The target is a DUF2294 family protein from Chloroflexota.

Target sequence: MHDMSLYQKFEETLVVALRTLWEQAHGTSVGQVRVLVGPDSVAAQIEGALSPAERTMAQSVDGRLLLQRYAEQLLAVIQPDLRAQVESITGHRVVSAGVRADVDTGHVLCFFVLNESLALLSTPNAESPL

Starting minibinder sequence: DDDDDEEERALLEMLLDLLMEMALLRLSAARRAARRGAGGGPPPAPLSRRELRRELAESQRKFNRVFEKYMRRRRRRRRR

All the structures and changes in binding described here come from prediction, not experiment.

The first variant, L12E/R74Q, is predicted to bind far worse than the starting design. The binder's Leu12, on its first helix, nestles against the target's Met57, Asp62, Gly63 and Leu66, while Arg74, on its second helix, hydrogen bonds to the target's Gln59. The variant has no reliable bound structure, but a negative charge beside Asp62 and two greasy side chains is a plausible problem.

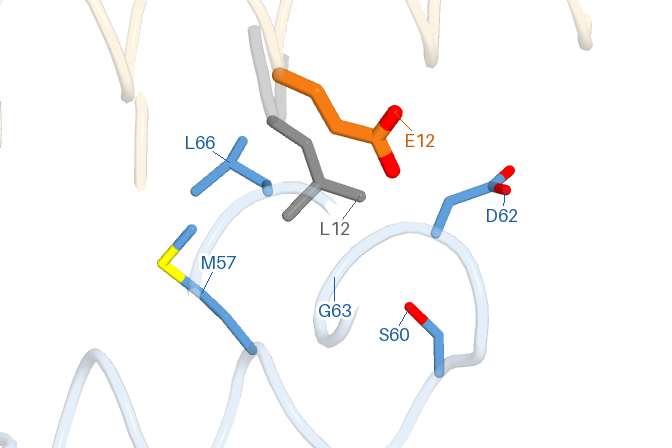
L12E beside the target's Met57, Asp62, Gly63 and Leu66, with the old side chain gray, the new one orange and target residues blue. Throughout, dashed lines are the polar contacts of just the one model drawn; the discussion ignores those that don't recur across predictions.

With L15Y/R26F, predicted affinity is much lower than at the start. The binder's Leu15 rests on the target's Met57, and Arg26 lies along target residues Gln24 to Gly27, hydrogen bonding to the backbone of His26. A phenylalanine side chain cannot make that bond, and tyrosine may crowd Met57, though the placement of this variant is too uncertain to tell.

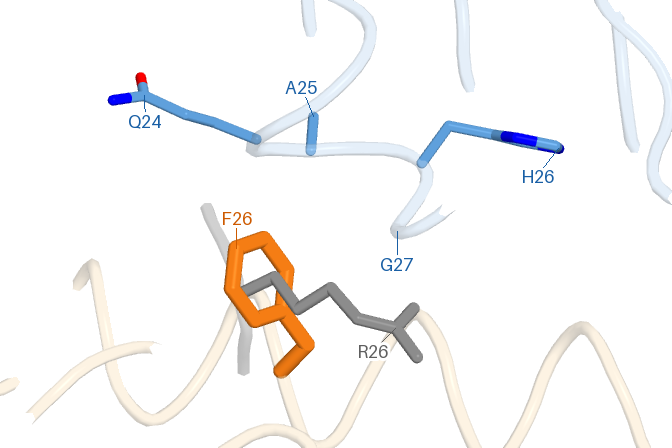
R26F, overlaid on the earlier design's pose, near the target's Gln24, Ala25, His26 and Gly27.

L12K/L16M is also predicted to bind far worse. The binder's Leu16 sits a helical turn from Leu12, against the target's Met57, Leu66, Leu67 and Tyr70. No dependable complex emerges. With both a negative and a positive charge now tried at position 12, the site may simply need a nonpolar residue, although neither charge is tested alone.

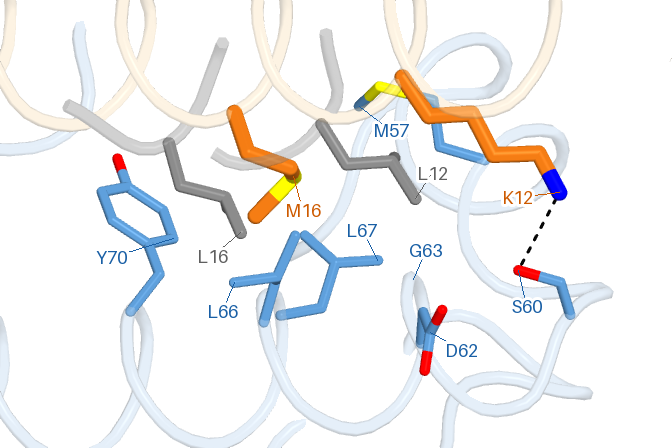
L12K and L16M among the target's Met57, Leu66, Leu67 and Tyr70.

For M20V/L27M/Y70W, predicted affinity is higher, making it the best design so far. At binder position 27, leucine only grazes the target, whereas the longer, flexible methionine settles against Gln24, Ala25 and Val77. On the second helix, Trp70 lays its broad ring on the target's Thr56 and Met57, which tyrosine hardly reached. The smaller Val20 keeps the target's Tyr70 and Gln73 but lets go of Leu74. The binder's Glu13 also gains a salt bridge to the target's Arg69. Fuller packing may explain the gain, but the three replacements share the credit.

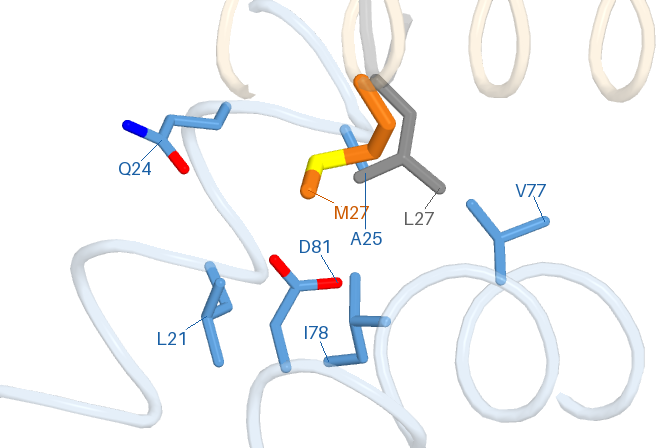
L27M with the target's Gln24, Ala25, Val77 and Ile78.

L19Q/M27L/W70Y is predicted to bind far worse than that new best. The binder's Gln19 keeps leucine's contact with the target's Tyr70 and adds a hydrogen bond to Glu54. However, Leu27 trades the target's Gln24 for Ile78, and the restored tyrosine again only brushes Thr56 and Met57. The Glu13 salt bridge goes too, as does the bond from the binder's Arg31 to the backbone of the target's Val77. The new hydrogen bond apparently cannot offset all this.

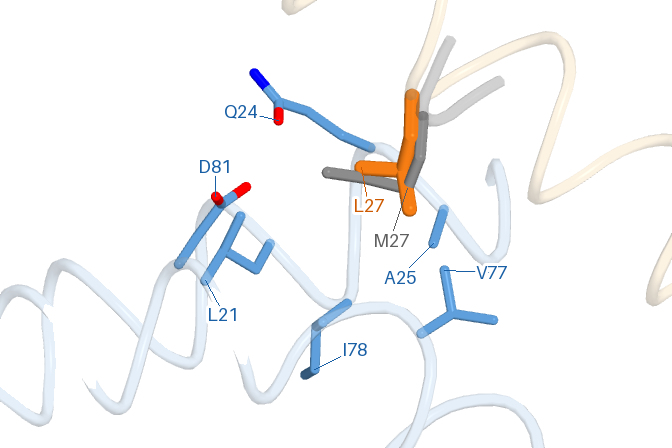
M27L near the target's Gln24, Ala25, Val77 and Ile78.

Predicted affinity drops steeply with L12F/L19V/F67W. Two of these enlarge side chains already touching the target: Leu12 by Gly63 and Leu66, and Phe67 on Ala53, Thr56 and Met57. The third shortens the binder's Leu19 beside the target's Tyr70. Crowding is possible, so being nonpolar may not be enough at position 12, but there is no trustworthy structure to check.

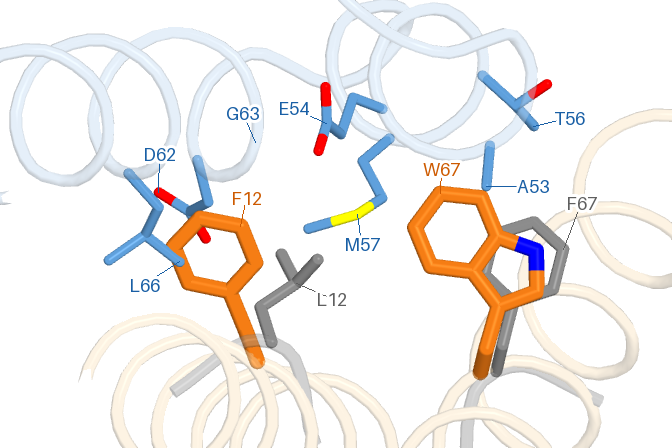
L12F and F67W, overlaid on the earlier design's pose, with the target's Ala53, Thr56, Met57, Gly63 and Leu66.

L19A/M27L is predicted to bind much worse than the best design so far. The binder's Ala19 still touches the target's Tyr70, though with little surface to offer, and Leu27 again swaps Gln24 for Ile78. These modest shifts do not fully explain so large a loss.

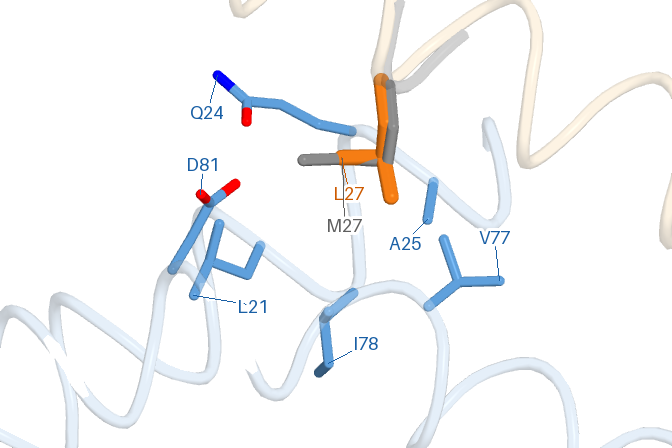
M27L alongside the target's Leu21, Gln24, Ala25 and Val77.

L19M/R74F is predicted to bind better and becomes the best design so far. Where the binder's Leu19 met only the target's Tyr70, methionine also reaches Glu54, Met57 and Leu66. Arg74 had drifted to the fringe of the target's Gln59 and Ser60, and Phe74 now rests against both. The binder's Glu8 and Arg78 gain hydrogen bonds to Ser60 and Gln59, respectively, although Glu8 comes close to the like-charged Asp62. Both new side chains probably help by covering more target surface.

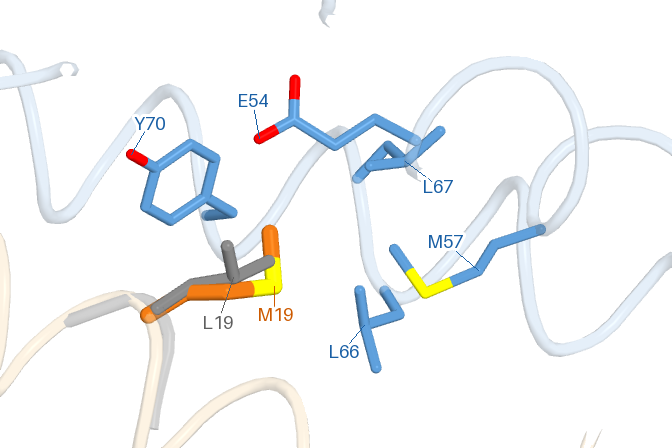
L19M amid the target's Glu54, Met57, Leu66 and Tyr70.

Against this design, M27L/W70Y/F74R has far lower predicted affinity. All three replacements restore starting residues. The binder's Met27, which by now spans the target's Gln24, Ala25, Val77 and Ile78, gives way to a leucine touching only Val77. Tyrosine at binder position 70 hydrogen bonds to Ser60 but loses Thr56, and Arg74 scarcely meets the target. Every variant containing M27L has fared badly, which suggests that methionine matters here, though it is never changed alone.

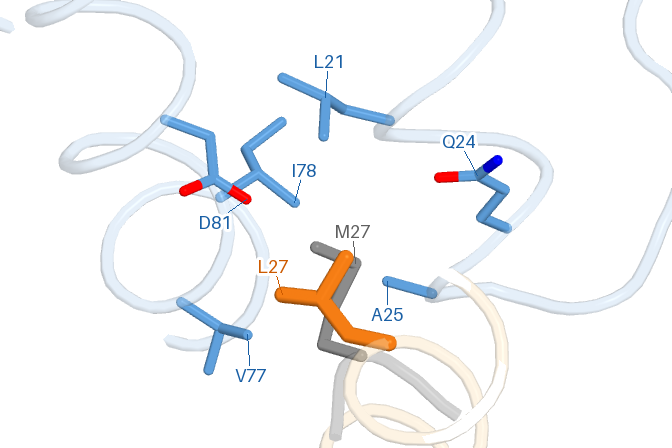
M27L facing the target's Gln24, Ala25, Val77 and Ile78.

E13G/L24F is predicted to bind worse. Glycine removes the binder's salt bridge to the target's Arg69 and also tends to destabilize a helix. Phe24, despite its size, makes less contact with the target's Val77 than leucine did. Either could contribute.

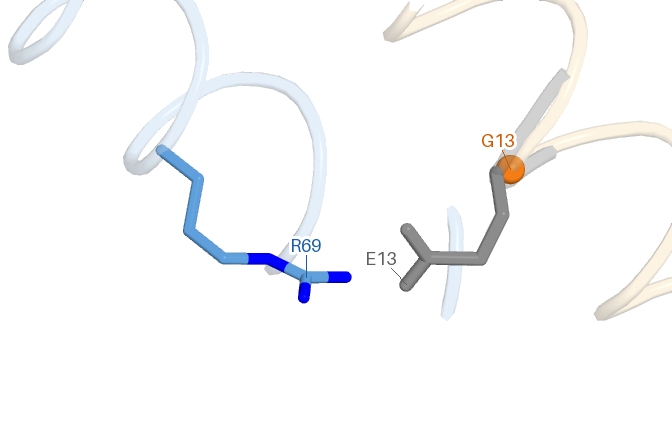
E13G opposite the target's Arg69.

D5R/L24Q leaves predicted affinity about the same, so the best design so far stands. Neither aspartate nor arginine at binder position 5 holds a steady contact here, and Gln24 only skims the target's Val77. That weakened contact seems tolerable, which points toward Gly13 as the likelier cause of the previous loss.

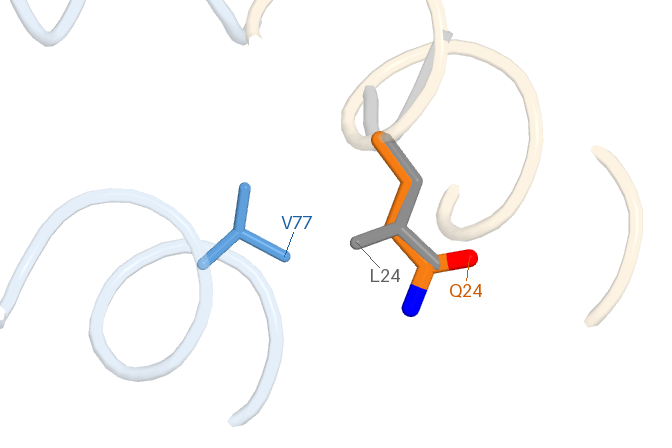
L24Q next to the target's Val77.

R9L/F63Y likewise makes little difference to predicted affinity and is not kept. The binder's Leu9 still touches the target's Asp62 but cannot form arginine's salt bridge. On the second helix, Tyr63 reaches the target's Met57, while the binder's Met19 loses it. The salt bridge may be worth little, or the changes may cancel.

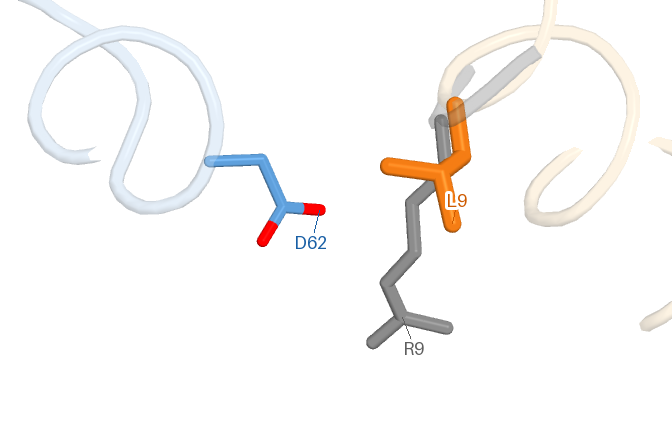
R9L beside the target's Asp62.

With E13K/L16M, predicted affinity is lower. The binder's Met16 keeps the same target partners as leucine: Leu66, Arg69 and Tyr70. Lys13, however, puts a positive charge where glutamate paired with Arg69, and it merely grazes Leu66. Both replacements of Glu13 break that pair and accompany a predicted loss, so an acidic residue seems to suit this spot.

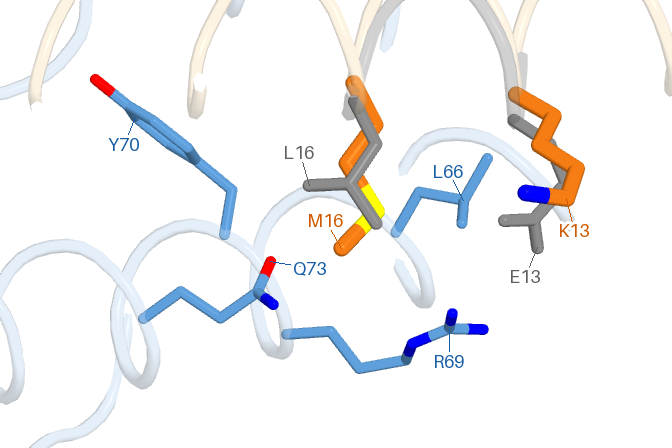
E13K and L16M with the target's Leu66, Arg69 and Tyr70.

D5R/G40E is predicted to bind about as well as the best design so far, which stays in place. This time the binder's Arg5 forms a salt bridge with the target's Asp62, while Glu8 loses its bond to Ser60. Glu40, in the binder's loop, has no lasting contact with the target. Again, pairing with Asp62 brings no evident advantage.

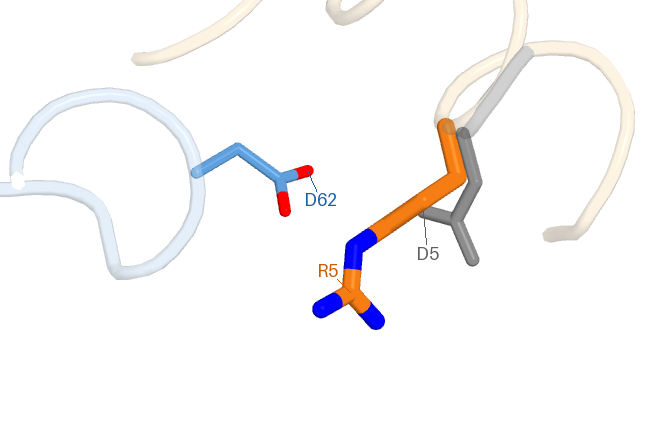
D5R near the target's Asp62.

Predicted affinity is far lower for E8F/L15E/L16M. The binder's Phe8 cannot hydrogen bond to the target's Ser60 through its side chain, Glu15 brings a charge to a nonpolar contact with Met57, and Met16 alters the side chain facing Leu66 and Tyr70. The complex is too uncertain to inspect, but a charge against Met57 is a reasonable suspect.

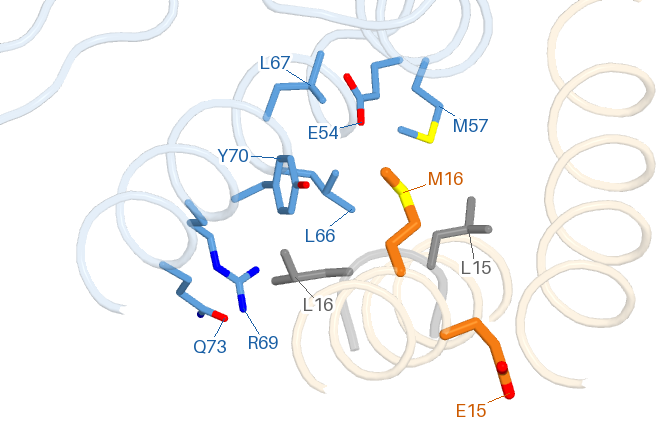
L15E and L16M, overlaid on the earlier design's pose, by the target's Met57, Leu66, Arg69 and Tyr70.

E8N/R26Y is predicted to bind much worse. The binder's Asn8 makes no steady contact, and Tyr26 stays against the target's Ala25, His26 and Gly27 but loses Gln24 and arginine's hydrogen bonds to the backbone of Ala25 and His26. Other variants shed the bond between Glu8 and Ser60 with no clear penalty, so losing Arg26 is the more likely cause.

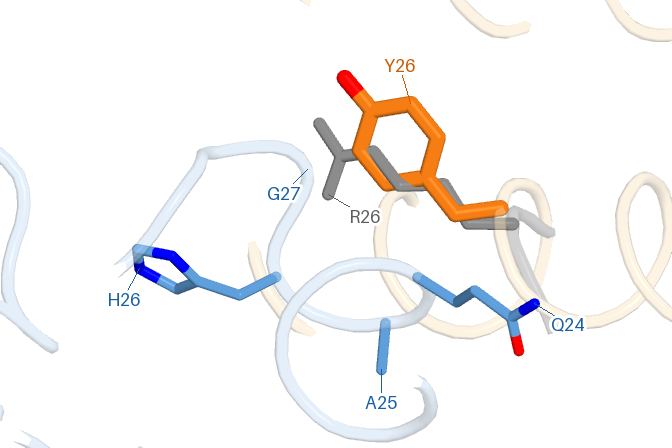
R26Y along the target's Gln24, Ala25, His26 and Gly27.

The best design overall combines M20V/L27M/Y70W with L19M/R74F and is predicted to bind better than the start, with a confidently modelled interface.

Final sequence: DDDDDEEERALLEMLLDLMVEMALLRMSAARRAARRGAGGGPPPAPLSRRELRRELAESQRKFNRVFEKWMRRFRRRRRR

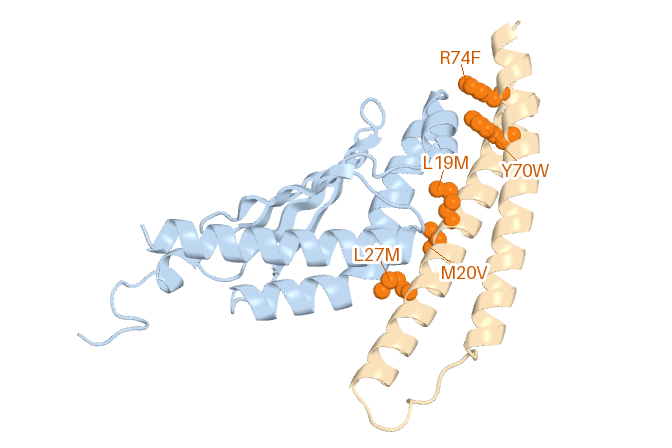
The whole final complex, with the target pale blue, the binder pale orange and side chains that differ from the start shown as orange spheres.

For this target, the predictions favor broad nonpolar packing with a few well-placed polar partners, though replacements were always tested in groups. On the binder's first helix, that means leucines at 12, 15 and 16 and methionine at 19 over the target's Met57, Leu66 and Tyr70, a small valine at 20 by Gln73, and methionine at 27 reaching Ala25 and Val77. On the second helix, aromatic rings at 67, 70 and 74 cover the target's surface from Ala53 to Ser60. The polar residues most worth keeping appear to be Glu13, opposite the target's Arg69, and Arg26, bonded to the target's backbone at Ala25 and His26, while binder positions 5, 9 and 40 look more forgiving. The predictions argue against charges or bulky rings at 12 and 15, shorter side chains at 19, a ring at 26, leucine at 27, and giving up the negative charge at 13.